# Side-chain replacements in a minibinder against a pyridoxamine 5'-phosphate oxidase family protein

The surface covered by the binder had two contrasting parts. On one side, a strand and the start of a short helix presented a cluster of arginine, lysine and histidine side chains beside a glutamate. On the other, loops exposed two aromatic rings and a stretch of glycines and prolines. This surface belonged to a pyridoxamine 5'-phosphate oxidase family protein from Actinomycetes, and the 66-residue minibinder lay across it with two helices joined by an aspartate-rich loop.

Target sequence: MAGPVGELDARYSSAGTVAHPWDEVVGVLEEAQLFWVSTVRPDGRPHVTPTLAVWNEGALYFGTGPGERKARNLAENPHVVLTTGINEWTIGFDVVVEGDAVRVTDEGRLRELAAAWEAKYGEFWRYEVRDGCFQHGPGPAYVFAVAPVTVFGFGKGEPFSQTRWRFS

Starting binder sequence: GREELKAFLQRRIDEILEEVREVYEELLRRAEDGDDDDDDDDFDADAFIMYGMLAAGALYLMIKRL

Predicted starting complex, target first:
């Protein structure tokens, strides 16, 4: 039930607003279909691509093939950001999740996550689990867990707001 | 008719998935061979794989609605 307490930045929020509750962020993460995942190349340049993701038991999960650029980036630098929000400037609530990607290899956990994926995205995205990977489409995919370190939420329009959640 | 449209959409799904698989397998092969340090500056294969899968999924949903 209880989550972290949000820290409203009153300097950058409409007068009289209050910090958004953590449950609002959880709702966004559970409902948003597409996220942008940002990883760091060996030369420091960001790499950003879309991904599907599921929120489950306090972490955000996404998958990627072992040969994909983001998987190779994460092998050297686990810092990752996932963002989501509608591409509108007058309304919406944009969410930024910062954390470190940790690979999930336990097949029991992977089967729970595969069920979460199918529940969220439907049968086209049904994964089998084998060899510590999701098996679907072009081949095996690694699954990464991103436990939040810092989360930002940006309310757009009026009232507008900026809230931060920290997970020390 | 409806059945011809479903068949067309399914053929397009199959084509997309094959193209995605070819790119996926090439990336995996390069990673296994250790050919990771050479920059590929003409294409973002991660994005191609994801957008291809999204497109195939969208076509799949269209078939389900027919």
């Amino acid at each position: 039930m209880a989550g972290p307490v949000g820290e409203l930045d009153a300097r950058y929020s409409s007068a009289g607003t209050v910090a958004h509750p953590w449950d609002e962020v959880v709702g966004v993460l559970e409902e948003a279909q597409l996220f942008w995942v940002s990883t760091v190349r060996p030369d420091g340049r960001p790499h950003v691509t879309p991904t599907l993701a599921v929120w489950n038991e306090g972490a955000l999960y996404f998958g990627t093939g072992p040969g994909e650029r983001k998987a190779r980036n994460l092998a050297e630098n686990p810092h990752v950001v996932l963002t989501t929000g509608i591409n509108e400037w007058t309304i919406g609530f944009d969410v930024v999740v910062e954390g470190d990607a940790v690979r999930v290899t336990d097949e029991g956990r992977l089967r729970e996550l595969a069920a979460a994926w199918e529940a969220k995205y439907g049968e086209f995205w049904r994964y089998e689990v084998r060899d510590g990977c999701f098996q679907h489409g072009p081949g095996p995919a690694y699954v990464f867990a991103v436990a939040p370190v810092t989360v930002f939420g940006f309310g757009k329009g009026e009232p507008f707001s900026q809230t931060r959640w920290r997970f020390s | 008719g409806r059945e011809e449209l479903k068949a067309f959409l399914q053929r397009r799904i199959d084509e997309i998935l094959e193209e995605v698989r070819e790119v996926y397998e090439e990336l995996l092969r390069r990673a296994e061979d250790g050919d990771d340090d050479d920059d590929d500056d003409d294409f973002d294969a991660d994005a191609f794989i994801m957008y291809g899968m999204l497109a195939a999924g969208a076509l799949y949903l269209m078939i389900k609605r027919l």

All structures and outcomes described here were predicted by a structural model, and although plausible, they have not been verified by measurement. Each variant was made from the template, meaning the best design at that point, and was compared with it.

## 1. Ile49→Gln/Met50→Trp

In the binder's second helix, Ile49 rested against target Glu68, and Met50 against target Pro50 and Leu52. The predicted result of replacing both was poorer binding, and the starting design remained the template.

Trp50 reached target Leu34, Pro50, Thr51 and Leu52, whereas Gln49 only grazed Glu68 and Pro138. The broader contact of the indole may not have repaid the packing lost at position 49.

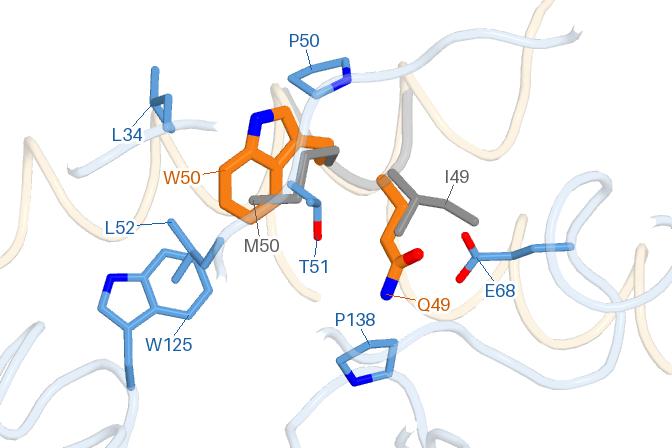
Ile49→Gln/Met50→Trp near target Leu34, Pro50, Leu52 and Glu68, with old side chains in gray, new ones in orange and target residues in blue. Each close-up shows one of several predicted models, with close polar atoms joined by dashes; the text follows the consensus of the predictions, so the two can differ.

## 2. Tyr24→Arg/Leu27→Ala/Asp39→Leu

In the first helix, Tyr24 lay against target Gly65 and the Pro138–Pro140 loop, hydrogen-bonding to the Pro140 backbone. Leu27 touched target Gly67 and Glu68, while Asp39 had no stable partner. This variant was expected to bind more strongly than the template, and all three replacements were carried forward.

Arg24 formed a salt bridge with target Glu68 and hydrogen bonds to the backbone of Pro138, Gly139 and Pro140. Ala27 still touched Gly67, and Leu39 made no lasting contact. A guanidinium group can serve a carboxylate and several carbonyls at once, which probably helped, although its contribution was not isolated.

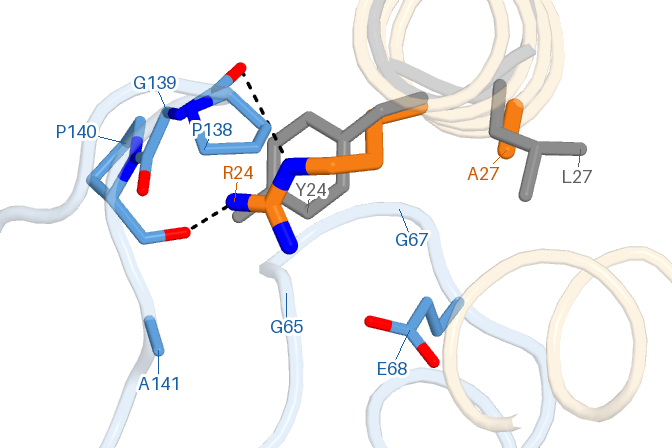
Tyr24→Arg/Leu27→Ala with target Gly67, Glu68 and Pro138–Pro140.

## 3. Leu28→Phe/Asp46→Arg/Leu54→Ile

Binder Asp46 accepted hydrogen bonds from the backbone of target Arg69 and Lys70 and formed a salt bridge with Lys70. Leu28 contacted target Pro66 and Gly67, and Leu54 contacted Leu34 and Trp125. Relative to the template, modelled binding was far weaker.

Arg46 lay against target Thr49, close to the like charge of Arg41. Phe28 retained only Pro66, and Ile54 scarcely reached its former partners. Aspartate suits the exposed amide groups at the start of a helix, so the charge reversal was a likely cause.

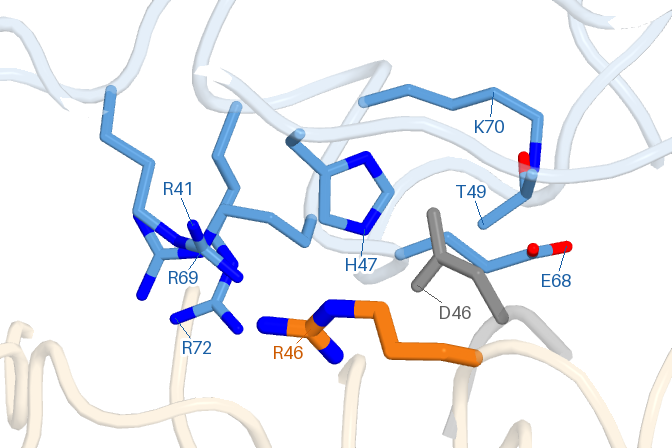
Asp46→Arg among target Arg41, Thr49, Arg69 and Lys70.

## 4. Ala31→Pro/Met50→Ile/Ala56→Arg

Binder Ala31 touched target Arg72, Met50 touched Pro50 and Thr51, and Ala56 sat against Phe124. The combination was judged a large setback for predicted binding.

The variant could not be placed reliably on the target, so no new contacts could be assigned. Proline may have disrupted the first helix, or arginine may have fitted poorly beside Phe124.

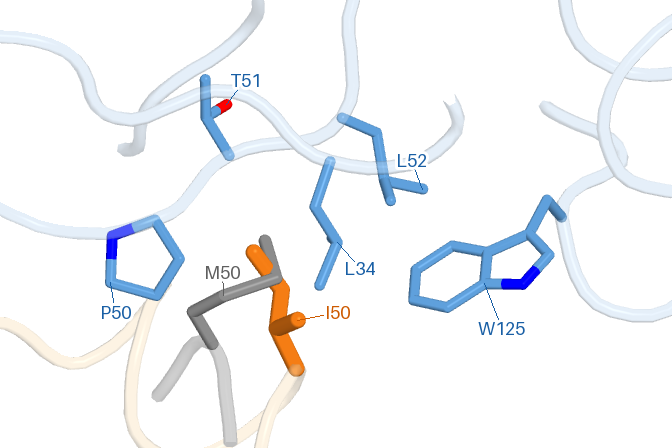
Met50→Ile, with the variant overlaid on the earlier design's pose, near target Pro50, Thr51 and Leu52.

## 5. Asp36→Asn/Met50→Asp/Leu61→Glu

Asp36 in the binder's loop formed salt bridges with target Arg69 and Arg72. Met50 lay on target Pro50 and Thr51, and Leu61 had no persistent contact. Computed affinity improved, and this variant became the template.

Asn36 held both arginines through hydrogen bonds, while Glu61 remained unengaged. Asp50 still touched target Pro50 and added a hydrogen bond to Thr49 and a salt bridge with Lys70, despite the nearby Glu68. Binder Asp38 also gained a salt bridge with target Arg72. These polar contacts may together have accounted for the gain.

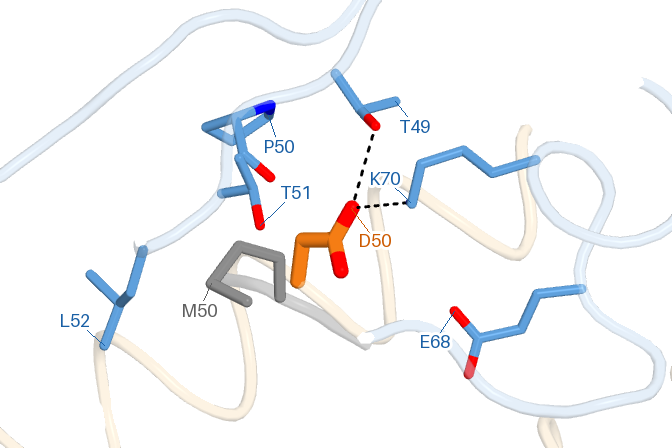
Met50→Asp with target Thr49, Pro50, Glu68 and Lys70.

## 6. Arg2→Lys/Phe8→Leu

Neither Arg2 nor Phe8, both early in the binder's first helix, made steady contact with the target. The prediction was that this variant, if tested, would fall behind the template.

The new residues made no steady contact either, although binder Leu39 lost its interactions with target Arg41 and Arg69. Contacts at the replaced sites did not explain the result.

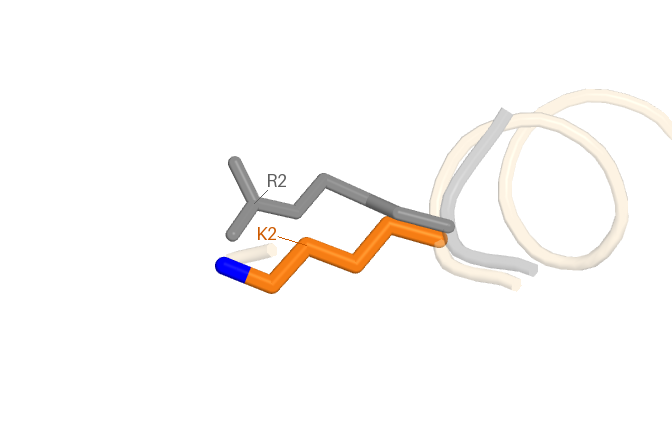
Arg2→Lys, with no target residue near enough to be drawn.

## 7. Arg21→Asn/Asn36→His/Asp44→Ser

Binder Arg21 rested on target Pro138, Asn36 hydrogen-bonded to Arg69 and Arg72, and Asp44 hydrogen-bonded to His47. The net prediction was poorer binding.

Asn21 preserved the proline contact, but His36 and Ser44 had no stable partners, and binder Asp38 lost its salt bridges to both arginines. A looser hold on the basic patch was a plausible explanation, despite some new contacts nearby.

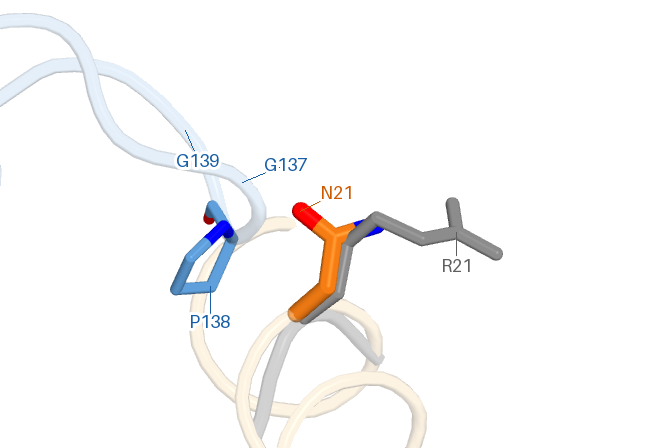
Arg21→Asn beside target Gly137, Pro138 and Gly139.

## 8. Asp41→Ala/Phe43→Tyr

Asp41 and Phe43, near the beginning of the binder's second helix, both lacked a consistent target contact. Binding was expected to exceed that of the template, and both replacements were retained.

Tyr43 settled against target His47 and Thr49 and hydrogen-bonded to the Val48 backbone, whereas Ala41 found no partner. The added hydroxyl probably anchored the ring on this strand. Nearby salt bridges also rearranged, as binder Asp40 engaged target Arg41 and Asp38 released Arg69 and Arg72.

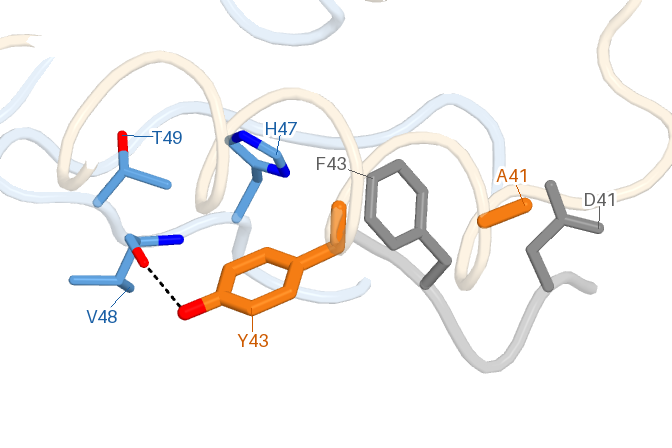
Asp41→Ala/Phe43→Tyr, with the old binder overlaid on the new pose, beside target His47, Val48 and Thr49.

## 9. Arg2→Lys/Asp44→Met/Lys64→Leu

In this template, binder Arg2 and Asp44 had no steady partners, and Lys64 only brushed target Glu123. Compared with the template, predicted binding was about equivalent, and the replacements were not adopted.

Lys2 and Met44 stayed unengaged, and Leu64 was as marginal as the lysine, consistent with peripheral positions. The tolerance of Lys2 here suggested that Phe8→Leu had been the costlier change in variant 6.

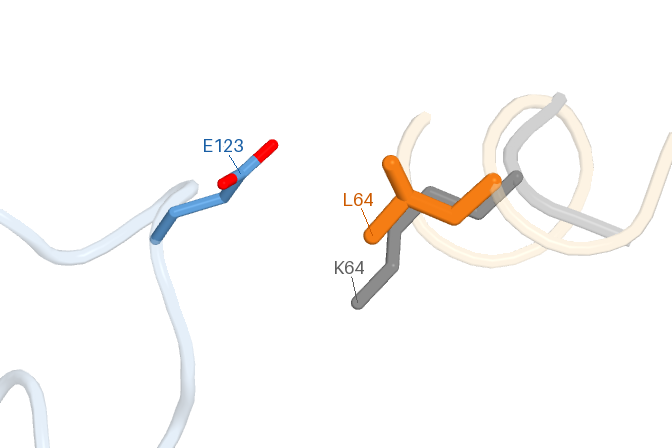
Lys64→Leu next to target Glu123.

## 10. Asn36→Gln/Tyr43→Ser/Ala56→Tyr

Binder Asn36 bridged target Arg69 and Arg72, Tyr43 lay along His47–Thr49, and Ala56 touched Phe124. The model marked this combination as strongly detrimental to binding.

Gln36 bonded only to Arg69, and Ser43 exchanged the strand contacts for a hydrogen bond to target Arg41. Tyr56 gained no partner beyond Phe124. Removal of the ring at position 43 probably contributed, as may the added bulk at position 56.

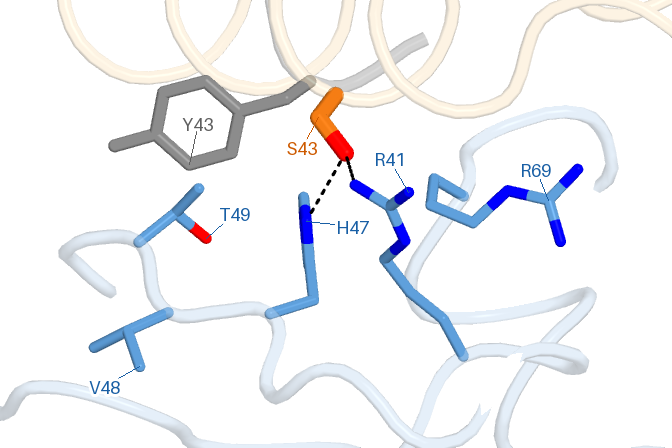
Tyr43→Ser with target Arg41, His47, Val48 and Thr49.

## 11. Met53→Asn/Ala56→Ile/Tyr60→Arg

Binder Met53 nestled among target Phe124, Trp125 and Pro138. Ala56 and Tyr60 also touched Phe124, and Tyr60 hydrogen-bonded to Glu123. Computed affinity worsened sharply.

Asn53 kept only Trp125. Ile56 and Arg60 both contacted Phe124, but the arginine formed no salt bridge with Glu123 to replace the lost hydrogen bond. A short polar amide was presumably a poor substitute for methionine on this nonpolar patch.

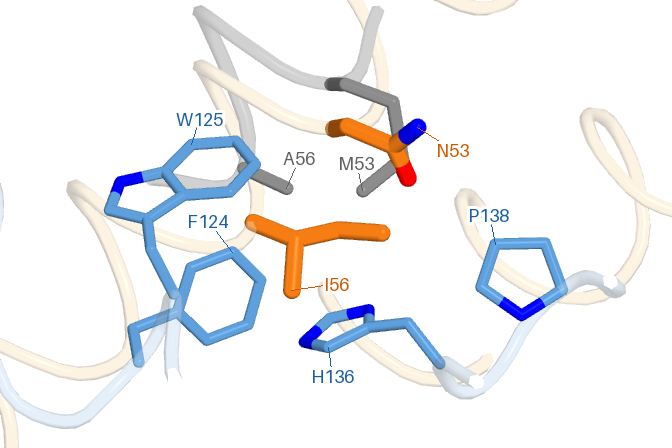
Met53→Asn/Ala56→Ile against target Phe124, Trp125 and Pro138.

## 12. Ala31→Gln/Ile49→Gly/Asp50→Asn

Binder Ala31 touched target Gly67 and Arg72, Ile49 leaned on Glu68, and Asp50 engaged Thr49, Pro50 and Lys70. In a binding test, this variant would be expected to finish far behind the template.

Gln31 retained only Arg72, Gly49 lost contact, and Asn50 bonded to the Pro50 backbone instead. Binder Arg24 also lost part of its hold on the target's Pro138 loop. Glycine removes packing and tends to destabilize helices, and the result agreed with variant 1 in suggesting a role for Ile49.

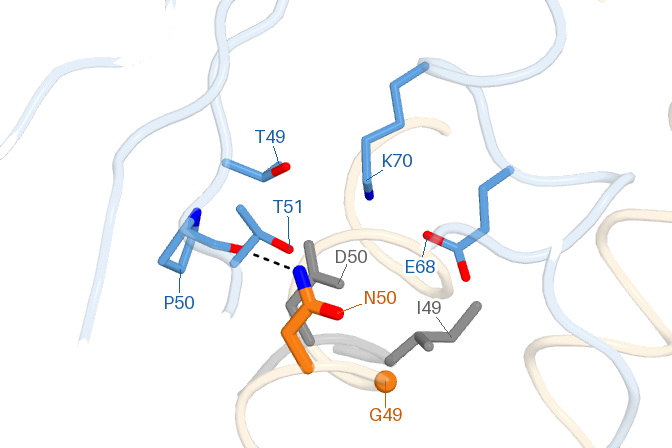
Ile49→Gly/Asp50→Asn near target Thr49, Pro50, Glu68 and Lys70.

## 13. Arg24→Glu/Asp42→Asn/Leu54→Glu

Binder Arg24 linked target Glu68 to the Pro138–Pro140 backbone, Asp42 paired with Arg69 and Arg72, and Leu54 lay on Trp125. The overall prediction was much poorer binding.

The binder shifted on the target. Glu24 bonded to target His136, Asn42 bonded to Arg41, His47 and the Val48 backbone, and Glu54 hardly reached Trp125. A carboxylate can neither pair with Glu68 nor donate hydrogen bonds to carbonyls, which may have promoted the shift.

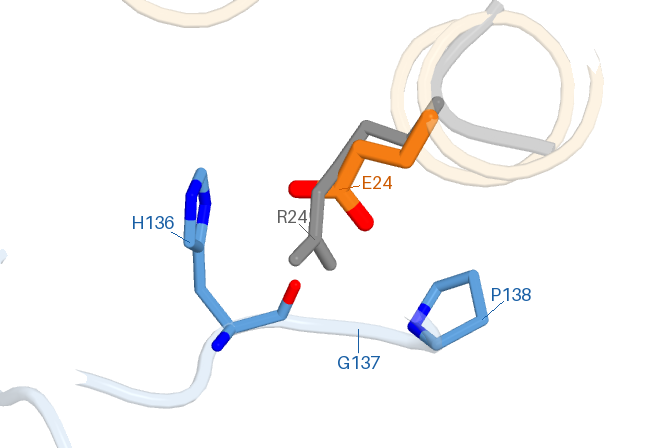
Arg24→Glu, with the old binder overlaid on the new pose, near target His136, Gly137 and Pro138.

## 14. Arg24→Lys/Asp50→Met/Gly57→Ala

Binder Arg24 and Asp50 formed salt bridges with target Glu68 and Lys70, respectively, while Gly57 only skimmed Phe124. Binding was expected to be on par with the template, which was left unchanged.

Lys24 preserved the Glu68 salt bridge but, of the backbone hydrogen bonds, only that to Pro140. Met50 returned to target Pro50 and Leu52, and Ala57 contacted Phe124 and Trp125. Added nonpolar packing may have offset the lost polar interactions.

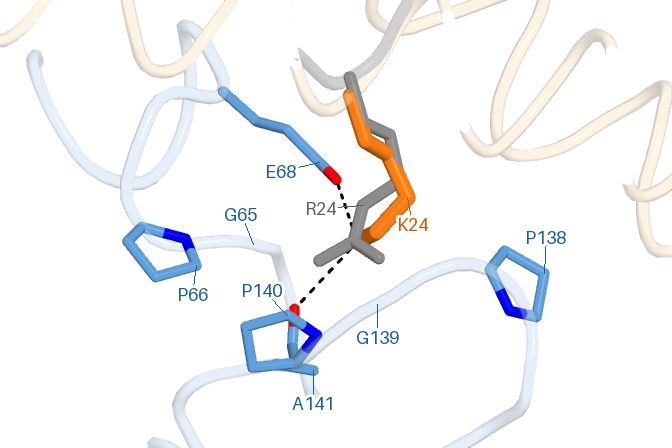
Arg24→Lys with target Glu68 and Pro138–Pro140.

## 15. Arg21→Ala/Asp46→Ser/Asp50→Pro

Binder Arg21 touched target Pro138 and bonded to the Gly137 backbone. Asp46 bonded to target His47 and the Arg69–Lys70 backbone, and both Asp46 and Asp50 paired with Lys70. Against the template, modelled binding was much weaker.

Ala21 still touched Pro138, Ser46 made only glancing contacts, and the new proline touched only target Pro50. Loss of both carboxylates around Lys70, along with a proline inside the helix, probably explained the decline.

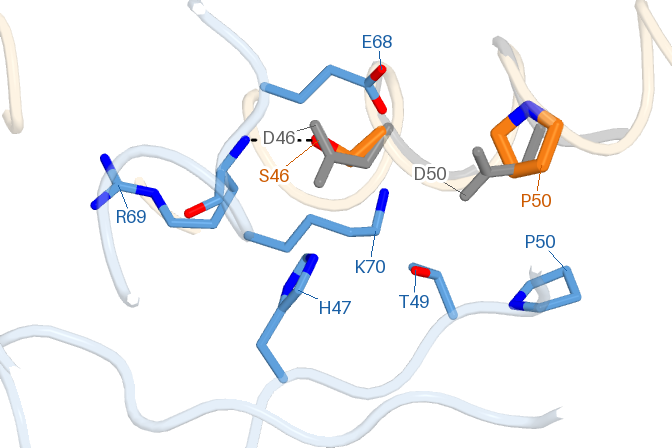
Asp46→Ser/Asp50→Pro with target His47, Pro50, Arg69 and Lys70.

## 16. Arg21→Gln/Arg24→Ala/Leu28→Gly

Binder Arg21 and Arg24 held the target's Gly137–Pro140 loop, with Arg24 also pairing with Glu68, while Leu28 lightly touched Pro66 and Gly67. This set was rated a major loss for predicted binding.

Gln21 remained on Pro138, but Ala24 and Gly28 scarcely met the target. The salt bridge and backbone hydrogen bonds disappeared, which likely left the first helix poorly anchored.

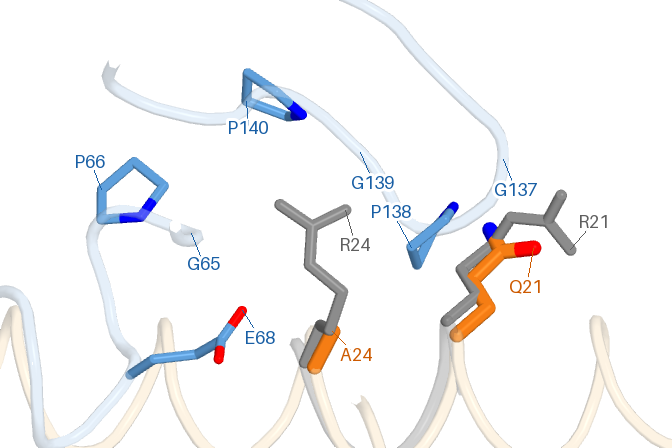
Arg21→Gln/Arg24→Ala beside target Glu68 and Gly137–Pro140.

## Final design and interface preferences

Variant 8 was the best design overall. It carried Tyr24→Arg/Leu27→Ala/Asp39→Leu, Asp36→Asn/Met50→Asp/Leu61→Glu and Asp41→Ala/Phe43→Tyr. It was predicted to bind far better than the starting design, and its interface was modelled with confidence.

Final binder sequence: GREELKAFLQRRIDEILEEVREVREEALRRAEDGDNDDLDADYDADAFIDYGMLAAGALYEMIKRL

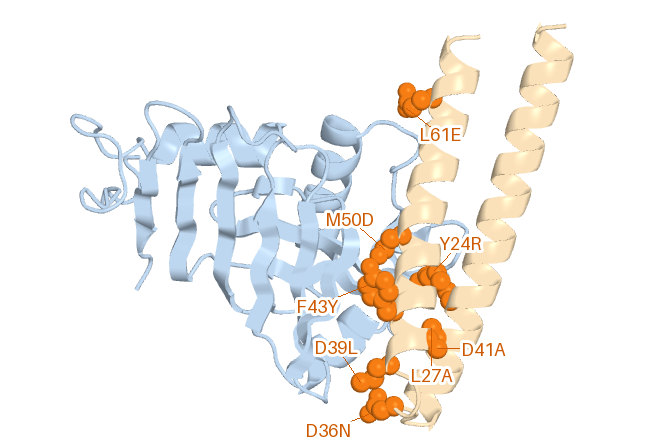
The final complex, with the target in pale blue, the binder in pale orange and side chains that differ from the start as orange spheres.

The predictions favored three groups of contacts, although replacements were always combined and individual roles remained inferences. The first was a long cationic side chain at binder position 24, reaching target Glu68 and the Pro138–Pro140 backbone with support from Arg21. Arginine served here, and lysine appeared tolerable.

The second faced the target's basic patch. Binder Asp46 capped the helix at target Arg69 and Lys70, Asn36, Asp40 and Asp42 engaged the surrounding arginines, and Tyr43 lay on the His47–Thr49 strand. Position 50 accommodated either aspartate, directed toward target Lys70, or methionine, against Pro50 and Leu52.

The third was largely nonpolar packing, with binder Ile49 against target Glu68, and Met53, Leu54, a small Ala56 and Tyr60 over the Phe124–Trp125 patch. The predictions disfavored variants with charge reversal or truncation at positions 24 and 46, serine at 43, polar residues at 49, 53 or 54, bulky residues at 56, or new prolines and glycines within the helices.